A binder for this site has to solve several chemical problems at once. The target is a BPTI/Kunitz inhibitor domain-containing protein from the blowfly Lucilia cuprina. One end of the site is greasy, with I4, I7, L9, V11 and V12 interrupted by the polar H5 and S8. At the other end, the positively charged R61 and R62 sit among W51, I49, M63 and L64. Between them lie the aromatic Y17 and Y78, with K82 close by. The binder is a minibinder that lays two long helices across all of this.

Structures and outcomes alike come from a model, not from an experiment, so every effect described here is a prediction.

Target sequence: MKVIHIISLIVVLFATYSSGQRCLGGPVTSVCAGDPNIGQTGANCVARILWFYNTAIRQCRRMLYLGCGGNDNRWCSYIDCKLGCRRGRL
Starting binder sequence: AFFHIILIILIYIQLRKLEKAIKQLKIEKEMLKKDAKTILRQVRGMPPRERRKVKRLIKKEYRKLEKKLKKVEKQYKILKYHLIIHIILLLA

Folding the sequences together gives this model.
């Protein structure tokens, strides 16, 4: 009995979902406005898929980001975009 | 008995969190089909080498989502099994 309680506590503690930010290419401050801009290529520019807020459909969608330039309508994750742009949604 | 009740509550709370995560990941997976088409349209004018890089990025996104969904579903099944065990132990 005590062993199963310890095992269950361990499983609960390690059964986590983390919505981690992978933020190479994210802006200092993300915004919920403006057309998405894929940016530019370059020597230190790493292409990634990020998120943006689509004002026309009031939804967060994936975008290609070339690694450099662009605008601040870039979000590191769907969750960050969804929570950050909640006021502009419906 | 007291310890069993606390553990059951903790497991239940964590199961609810995992259910929400599974629903969110399924939504992201459905959106990826449309997002991939949009991205591939945007890069139609790029050199073939760059278009292949974008296709690889999209495939990587599919793999990441599927791996993450399988991991969370496995954690959910394990915790559900533990909840059943502790309910049985409480009733005995």
């Amino acid at each position: 009995m005590k062993v199963i309680h310890i095992i269950s506590l361990i499983v609960v503690l390690f059964a986590t979902y983390s919505s981690g930010q992978r933020c190479l290419g994210g802006p200092v401050t993300s915004v919920c406005a403006g057309d998405p801009n894929i940016g530019q290529t370059g020597a230190n520019c790493v292409a990634r898929i990020l998120w943006f807020y689509n004002t026309a459909i009031r939804q967060c969608r994936r975008m290609l980001y070339l690694g450099c330039g662009g605008n601040d309508n870039r979000w590191c994750s769907y969750i960050d975009c969804k929570l950050g742009c909640r006021r502009g949604r419906l | 008995a007291f310890f069993h009740i606390i553990l059951i509550i903790l497991i239940y709370i964590q199961l609810r969190k995992l259910e929400k995560a599974i629903k969110q990941l399924k939504i992201e997976k459905e959106m990826l089909k449309k997002d991939a088409k949009t991205i591939l349209r945007q890069v139609r004018g790029m050199p073939p080498r760059e278009r292949r890089k974008v296709k690889r990025l999209i495939k990587k996104e599919y793999r990441k989502l599927e791996k993450k969904l399988k991991k969370v579903e496995k954690q959910y099944k394990i915790l559900k099994y533990h909840l059943i065990i502790h309910i049985i132990l409480l009733l005995a």

Q: Trial 1 makes F3W/I39A/L79F in the starting design. On the binder's helix 1, F3 has no steady contact with the target, and I39 lies against the target's R62 and M63. On helix 2, L79 packs on V11, V12 and A15. How do the new side chains fare?

A: Together they are predicted to be strongly harmful, so the starting design remains the best design so far. The model does not settle on a placement for the variant, so its contacts cannot be read. I39A probably gives up greasy surface beside M63, but no single mutation can be blamed.

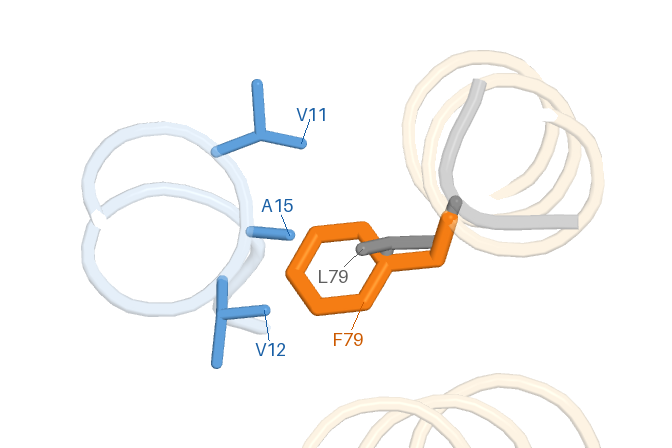
L79F laid onto the earlier design's pose, near the target's V11, V12 and A15 (old side chain gray, new one orange, target residues blue). Here and below, any dashes link polar atoms that lie close in one sampled model; the text follows the consensus of the predictions, so the two can differ.

Q: Trial 2 makes H4D/L18A/K34E, all on helix 1. H4 hydrogen-bonds to the target's H5 and packs on it, L18 only grazes A15, and K34 sits near R61, which carries the same charge. Is the variant more or less likely to bind?

A: More likely, by the model, and it becomes the best design so far. D4 keeps both contacts with H5, A18 now packs on Y17, and E34 just grazes R61. Elsewhere F3 reaches M1, K17 reaches Y17 and I27 reaches Y78, while Q14 loses A15 and K68 loses Y17. Removing the like charge near R61 is a plausible cause, though the trial does not isolate it.

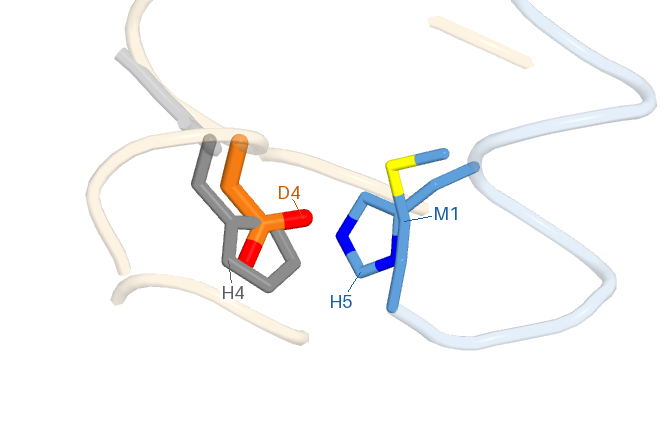
H4D beside the target's M1 and H5.

Q: Trial 3 makes D4E/A21I/D35W, again on helix 1. D4 bonds to and packs on H5, A21 packs on Y17, and D35 forms salt bridges with R61 and R62 as well as a hydrogen bond to R62's backbone. What happens with a longer acid, a bulkier greasy residue and a large aromatic one?

A: The set is predicted to be harmful, and the best design so far stands. E4 and I21 keep their predecessors' contacts. W35 spreads over I49, R62, M63 and L64 and still bonds to R62's backbone, but its salt bridges are gone. I27 also loses Y78, E28 loses W51 and M31 loses R61. Tryptophan has no negative charge to offer the arginines, which may outweigh its extra packing.

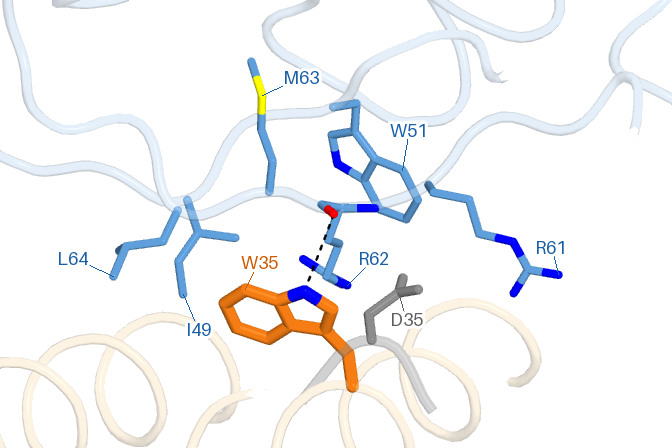
D35W among the target's I49, W51, R61, R62, M63 and L64.

Q: Trial 4 makes I11V/I39A/I78M. On helix 1, I11 grazes V12 and I39 packs on I49 and M63; on helix 2, I78 packs on V11. All three replacements are nonpolar. Is that enough?

A: Apparently not: the trio is predicted to be strongly harmful and is not carried forward. The placement is again too uncertain to show new contacts. The small alanine at position 39 probably covers less of the greasy surface there, but I11V and I78M may share the blame.

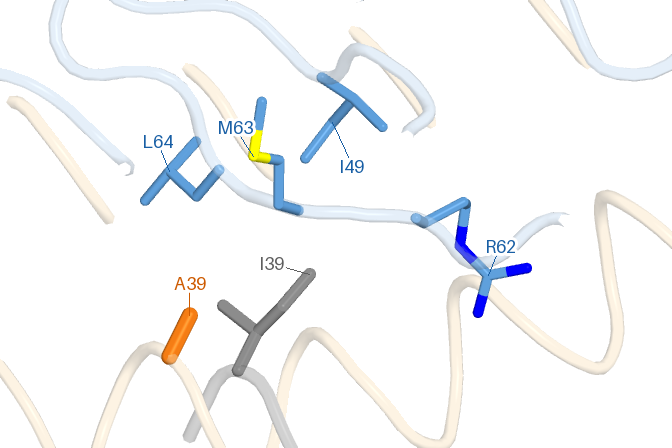
I39A near the target's I49, R62, M63 and L64.

Q: Trial 5 makes A18N/Q75T/H82L. A18 on helix 1 and Q75 on helix 2 both pack on Y17. H82, further along helix 2, packs on I7, S8 and V11 and hydrogen-bonds to S8. Does the interface tolerate the changes?

A: Yes; they are predicted to be harmless, with no gain, so the best design so far is kept. N18 only grazes A15, T75 packs on A15 instead of Y17, and L82 holds S8 and V11 without the hydrogen bond. Q14 regains its contacts with A15, while K17 loses Y17 and E61 loses a salt bridge with R62. Leucine's greasy side chain suits V11, which may offset the lost bond.

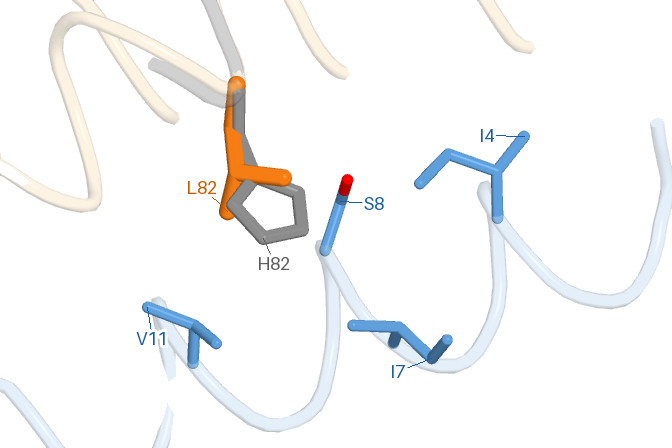
H82L near the target's I4, I7, S8 and V11.

Q: Trial 6 makes K29L/D35E/I58L. K29 on helix 1 grazes R62, D35 has its salt bridges with R61 and R62, and I58 on helix 2 grazes I49. D35E keeps the charge and lengthens the side chain. Does the variant hold up?

A: It is much less likely to bind, by the model, and is set aside. L29 has no steady contact, while L58 now packs on I49. E35 still packs on both arginines and bonds to R62's backbone, but its salt bridge reaches only R62. I27 loses Y78, and E61 loses its salt bridge with R62. Weaker charge pairing may contribute, yet these contacts do not fully explain so large a drop.

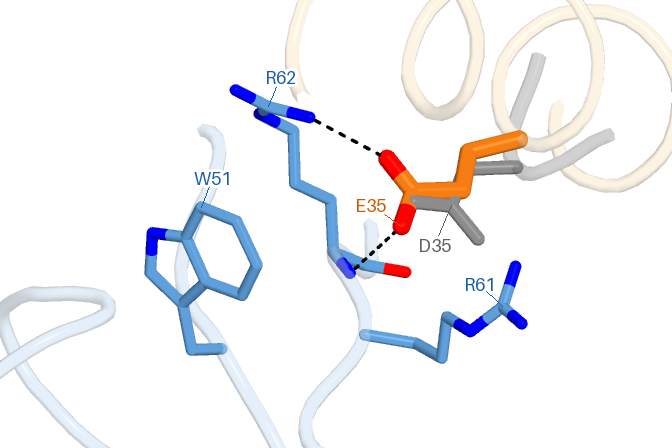
D35E near the target's W51, R61 and R62.

Q: Trial 7 makes L10M/D35N/I78S. L10 on helix 1 packs on V12, D35 pairs with R61 and R62, and I78 on helix 2 packs on V11. What follows when the acid becomes a neutral amide and the isoleucine a small polar residue?

A: The combination is predicted to be strongly harmful, leaving the best design so far unchanged. No reliable placement emerges. Asparagine has no charge with which to form D35's salt bridges, a likely part of the loss, though the other two mutations are not cleared.

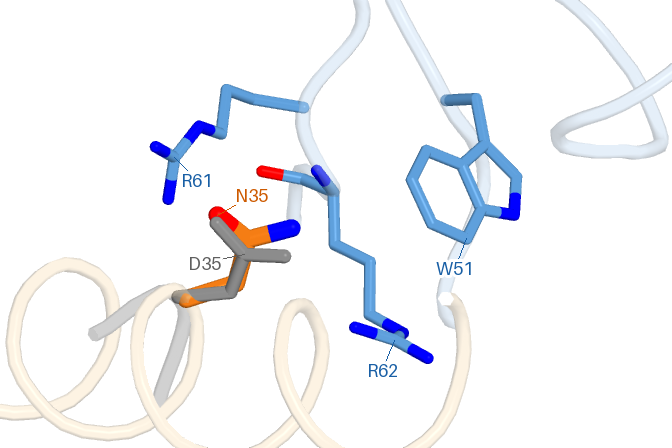
D35N laid onto the earlier design's pose, near the target's W51, R61 and R62.

Q: Trial 8 makes E28D/H86G/L89K. E28 on helix 1 packs on W51 and Y78, and its backbone hydrogen-bonds to R62. On helix 2, H86 packs on I4, H5 and S8 and bonds to S8, while L89 grazes K2 and I4. Can the design spare these side chains?

A: It seems so: the change is predicted to be harmless, though not an improvement, and is not adopted. D28 forms a salt bridge with R62, G86 touches nothing steadily, and K89 grazes I4. I39 gains L64, while F3 loses M1, L7 loses L9 and K17 loses Y17. The new charge pairing at position 28 may help to make up for what H86 gave.

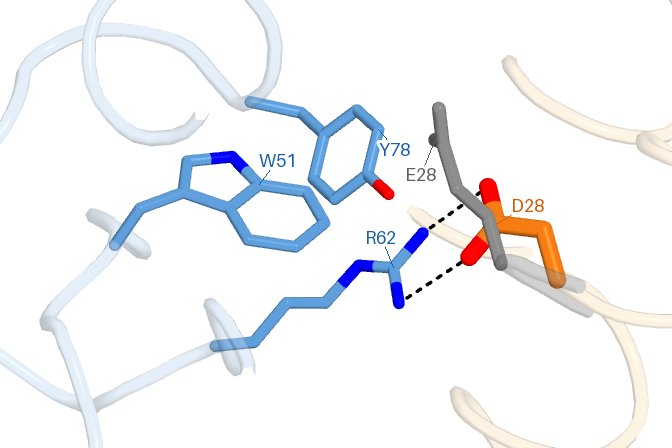
E28D near the target's W51, R62 and Y78.

Q: Trial 9 makes L32Y/E34A/H82R. On helix 1, L32 packs on R62 and E34 grazes R61; on helix 2, H82 packs on I7, S8 and V11 and bonds to S8. How does the interface respond?

A: Badly: the set is predicted to be strongly harmful and is rejected. The whole binder shifts. Y32 still packs on R62 and A34 still grazes R61, but R82 has no steady contact. I39 gains L64, F3 loses M1 and H5, and D4 loses its hydrogen bond to H5. A charged arginine is probably a poor match for greasy I7 and V11, though the shift cannot be pinned on it.

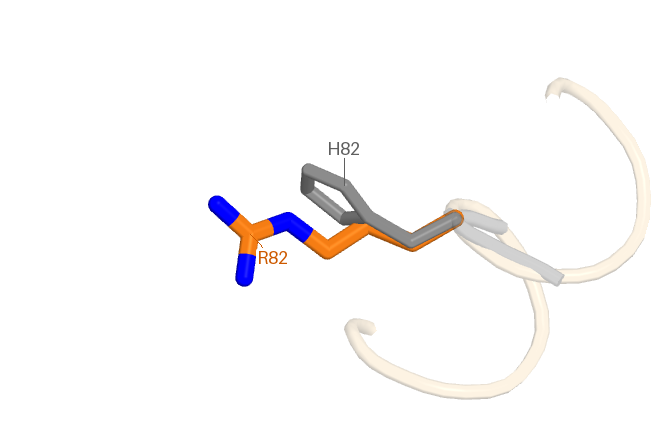
H82R, with the old binder laid onto the new pose and no target residue close enough to be drawn.

Q: Trial 10 makes D4F/V54E/Q75N. D4 on helix 1 bonds to and packs on H5. On helix 2, V54 packs on L64 and Q75 packs on Y17. Is the variant more or less likely to bind?

A: Far less likely, by the model, so the best design so far holds its place. The variant has no dependable placement to inspect. V54E sets a charge against greasy L64, which is one probable fault, but D4F and Q75N change at the same time.

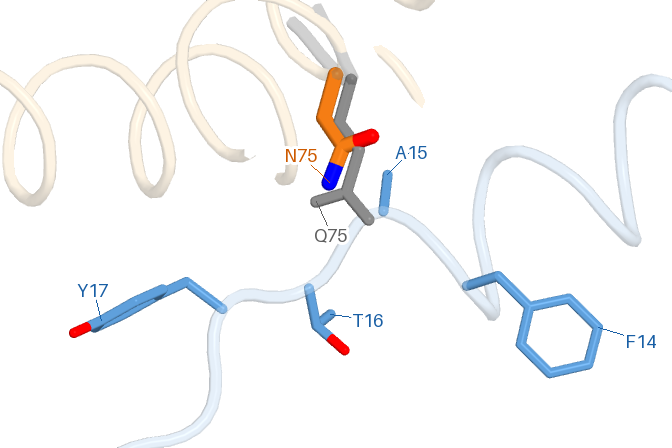
Q75N near the target's F14, A15, T16 and Y17.

Q: Trial 11 makes Q24S/E28I/M31L, all on helix 1. Q24 packs on Y78 and hydrogen-bonds to K82, E28 packs on W51 and Y78 with a backbone bond to R62, and M31 packs on W51, R61 and Y78. Do a shorter polar residue and two greasy ones serve as well?

A: They are predicted to be strongly harmful, and none is kept. The model cannot place the variant with confidence. Isoleucine at position 28 puts a purely greasy side chain close to charged R62, a possible weakness, but the trial does not separate it from the others.

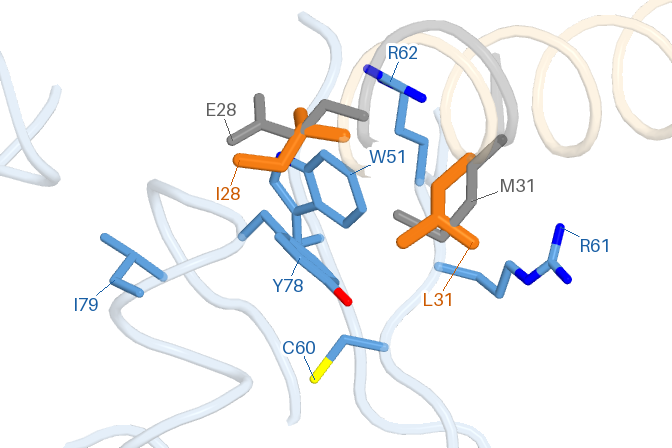
M31L and E28I laid onto the earlier design's pose, near the target's W51, C60, R61, R62, Y78 and I79.

Q: Trial 12 makes Q24H/E61F/K68Y. Q24 on helix 1 packs on Y78 and bonds to K82. On helix 2, E61 packs on I49 and forms a salt bridge with R62, while K68 grazes S18. What do three aromatic rings bring?

A: A large predicted loss; the mutations are harmful together and go no further. The binder's position is unresolved. Phenylalanine cannot pair with R62's charge, but trial 5 lost that same salt bridge harmlessly, so this alone is unlikely to account for the result.

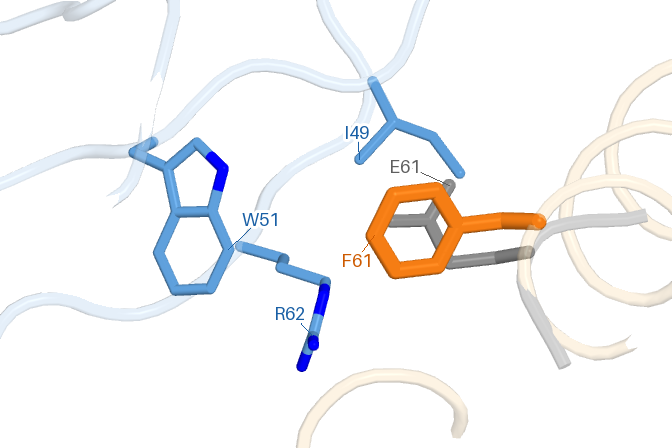
E61F near the target's I49, W51 and R62.

Q: Trial 13 makes I13R/Q24N/K71R. I13 on helix 1 and K71 on helix 2 have no steady contact with the target, while Q24 packs on Y78 and bonds to K82. Does the variant gain or lose?

A: It gains: the set is predicted to be helpful and becomes the best design so far. N24 keeps Y78 and the bond to K82 and adds I79. The side chain of R71 hydrogen-bonds to T16's backbone, R13 still touches nothing steadily, and E61 now packs on R62 too. The new polar contact from R71 is a reasonable explanation, but the credit is shared.

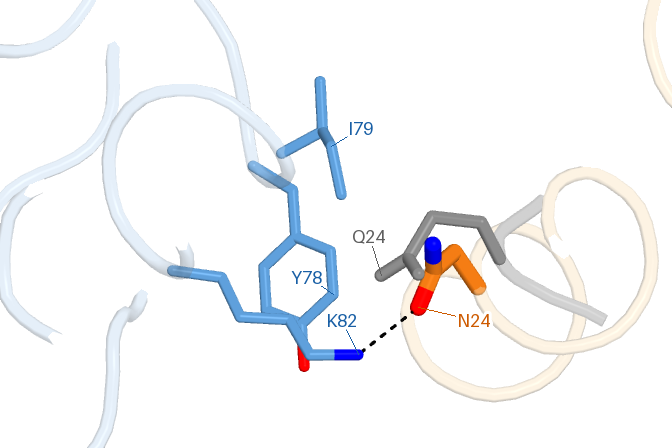
Q24N near the target's Y78, I79 and K82.

Q: Trial 14 makes E28Q/E61D/Y76K. E28 packs on W51 and Y78 with its backbone bond to R62, E61 packs on I49 and R62 with a salt bridge to R62, and Y76 on helix 2 has no steady contact. Does a neutral side chain at position 28 matter?

A: Not noticeably; the set is predicted to be harmless and, with no gain, is not carried forward. Q28 keeps all of E28's contacts, D61 keeps the salt bridge but not the packing, and K76 touches nothing steadily. I39 gains R62, and M31 loses a backbone bond to R61. Glutamine is close to glutamate in size and still polar, which probably explains its easy fit.

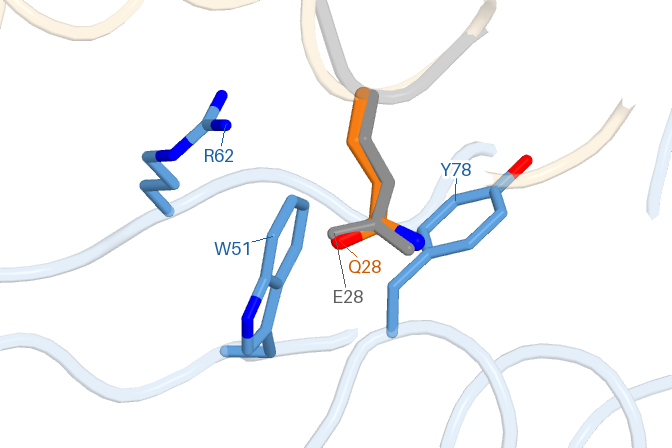
E28Q near the target's W51, R62 and Y78.

Q: Trial 15 makes E28K/E61Q/V72E. E28 and E61 have the contacts just described, and V72 on helix 2 packs on Y17. The first mutation reverses a charge, the second removes one and the third adds one. With what effect?

A: A strongly harmful one, by prediction, and the best design so far survives. The variant's placement is not trustworthy enough to read. Lysine at position 28 brings a like charge near R62, which is likely to repel, although E61Q and V72E may also contribute.

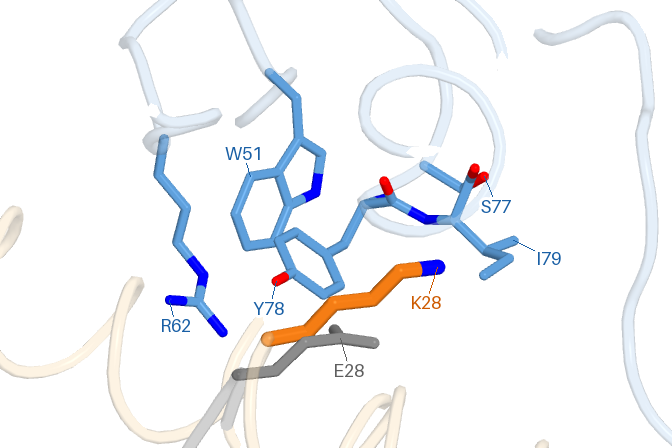
E28K laid onto the earlier design's pose, near the target's W51, R62, S77, Y78 and I79.

Q: Trial 16 makes L7F/K53R/E61D. L7 on helix 1 packs on H5, S8 and L9, K53 on helix 2 has no steady contact, and E61 packs on I49 and R62 with its salt bridge. Is there room for the ring?

A: There appears to be: the trio is predicted to be harmless, but it brings no advantage and is left out. F7 keeps all of L7's contacts, R53 has none that are steady, and D61 retains the salt bridge alone. I39 gains R62, and D4 no longer packs on H5. Phenylalanine is greasy like leucine, so it plausibly suits the same neighbors.

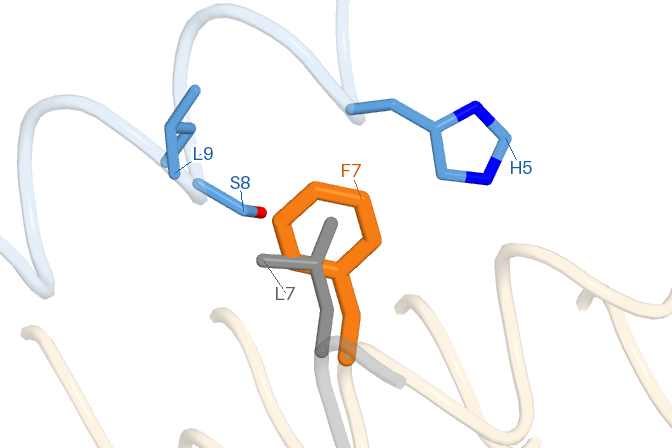
L7F near the target's H5, S8 and L9.

Q: Trial 17 makes L7K/L10Y/L65F. L7 packs on H5, S8 and L9, L10 grazes L9 and V12, and L65 on helix 2 grazes R62. Can these leucines be replaced?

A: Not as a group: the variant is less likely to bind, by the model, and is dropped. The binder shifts, and none of the new side chains finds a steady contact. I39 gains L64, but F3 loses M1 and H5, and D4 loses its hydrogen bond to H5. Lysine's charge probably sits poorly by greasy L9, though L10Y and L65F could also matter.

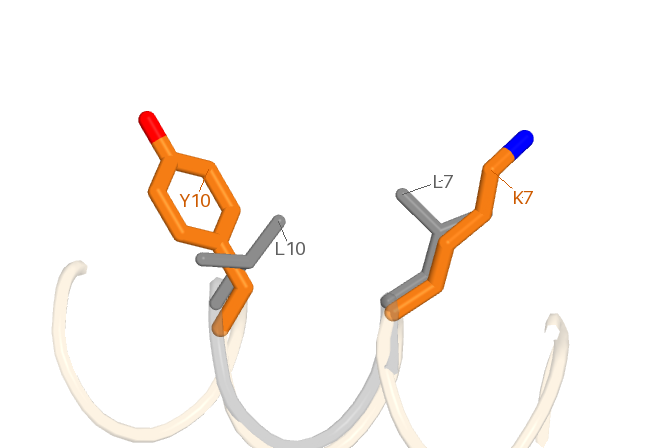
L7K and L10Y, with the old binder laid onto the new pose and no target residue close enough to be drawn.

Q: Trial 18 makes F3A/E28Q/E61D. F3 packs on M1 and H5, E28 on W51 and Y78 with its backbone bond to R62, and E61 on I49 and R62 with its salt bridge. How much does the phenylalanine matter?

A: Little, it seems, as the set is predicted to be harmless; the best design so far is retained. A3 still packs on H5 but loses M1. Q28 keeps its contacts, and D61 keeps only the salt bridge. L10 gains V12 and I39 gains R62, and this added packing may balance the smaller side chain.

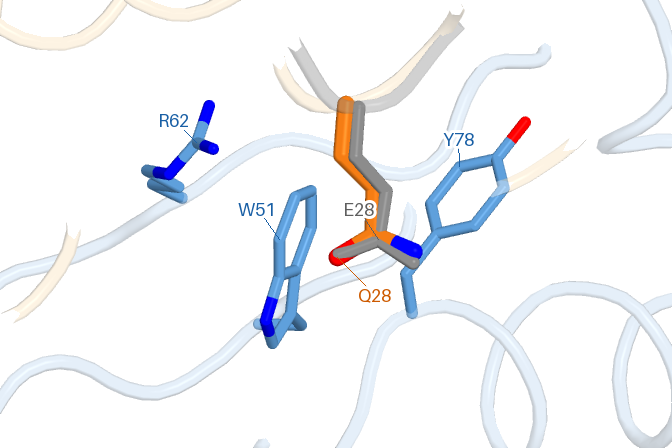
E28Q near the target's W51, R62 and Y78.

Q: Trial 19 makes Q14N/K68N/H86N. The side chain of Q14 on helix 1 hydrogen-bonds to A15's backbone. On helix 2, K68 grazes S18, and H86 packs on I4, H5 and S8 and bonds to S8. Does asparagine serve in all three places?

A: Well enough to be predicted harmless, but not to replace the best design so far. N14 turns to Y17, packing on it and hydrogen-bonding through both side chain and backbone. N68 has no steady contact, and N86 keeps only the bond to S8. I39 gains R62, R71 bonds to T16 and Q75 packs on A15, while D4 stops packing on H5. Asparagine can still hydrogen-bond, which probably softens the losses.

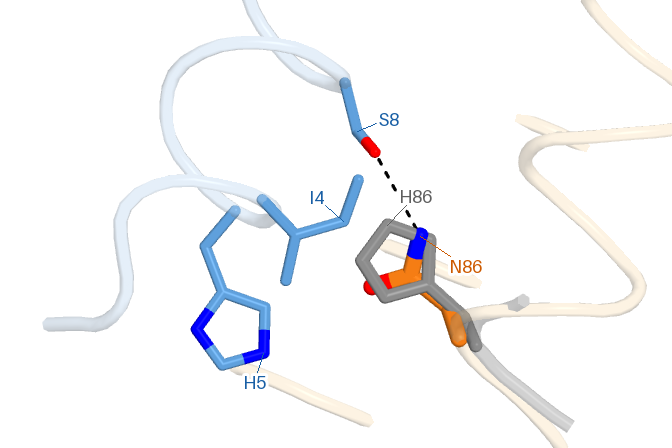
H86N near the target's I4, H5 and S8.

The overall best is the design from trial 13, which carries H4D/I13R/L18A/Q24N/K34E/K71R relative to the start. It is predicted to be more likely to bind than the starting design, and the model places it with confidence.

Final binder sequence: AFFDIILIILIYRQLRKAEKAIKNLKIEKEMLKEDAKTILRQVRGMPPRERRKVKRLIKKEYRKLEKKLKRVEKQYKILKYHLIIHIILLLA

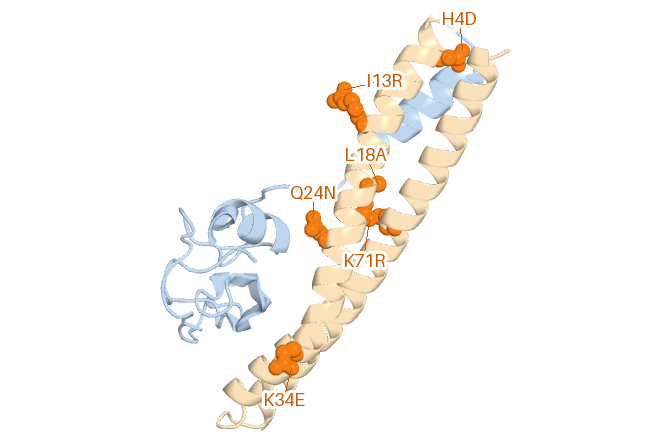
The whole final complex, with the target pale blue, the binder pale orange and the side chains that differ from the start shown as orange spheres.

Q: What does this target want from a binder?

A: The predictions favor an acid facing R61 and R62, and aspartate at position 35 above all: tryptophan, glutamate and asparagine there all come in losing sets. Position 61 accepts either acid, while its neutral replacements appear only in losing sets. Position 28 tolerates glutamate, aspartate or glutamine; isoleucine and lysine there accompany large losses. A positive charge facing the arginines is best avoided.

Greasy side chains suit the greasy patches: leucine or phenylalanine at 7, isoleucine at 39 and 78, valine at 54 by L64 and at 72 by Y17. Charged replacements at 7, 54 and 72, and alanine at 39, all fall in losing sets. Histidine or leucine works at 82, but arginine there accompanies a large loss. Near Y78 and K82, position 24 favors asparagine, with serine and histidine found only in losing sets. Arginine at 71 is a promising partner for T16's backbone.

Positions 3 and 86 look more forgiving, since F3A, H86G and H86N all sit in harmless sets. Because the mutations were tried in groups, each of these preferences is a lead to test, not a settled rule.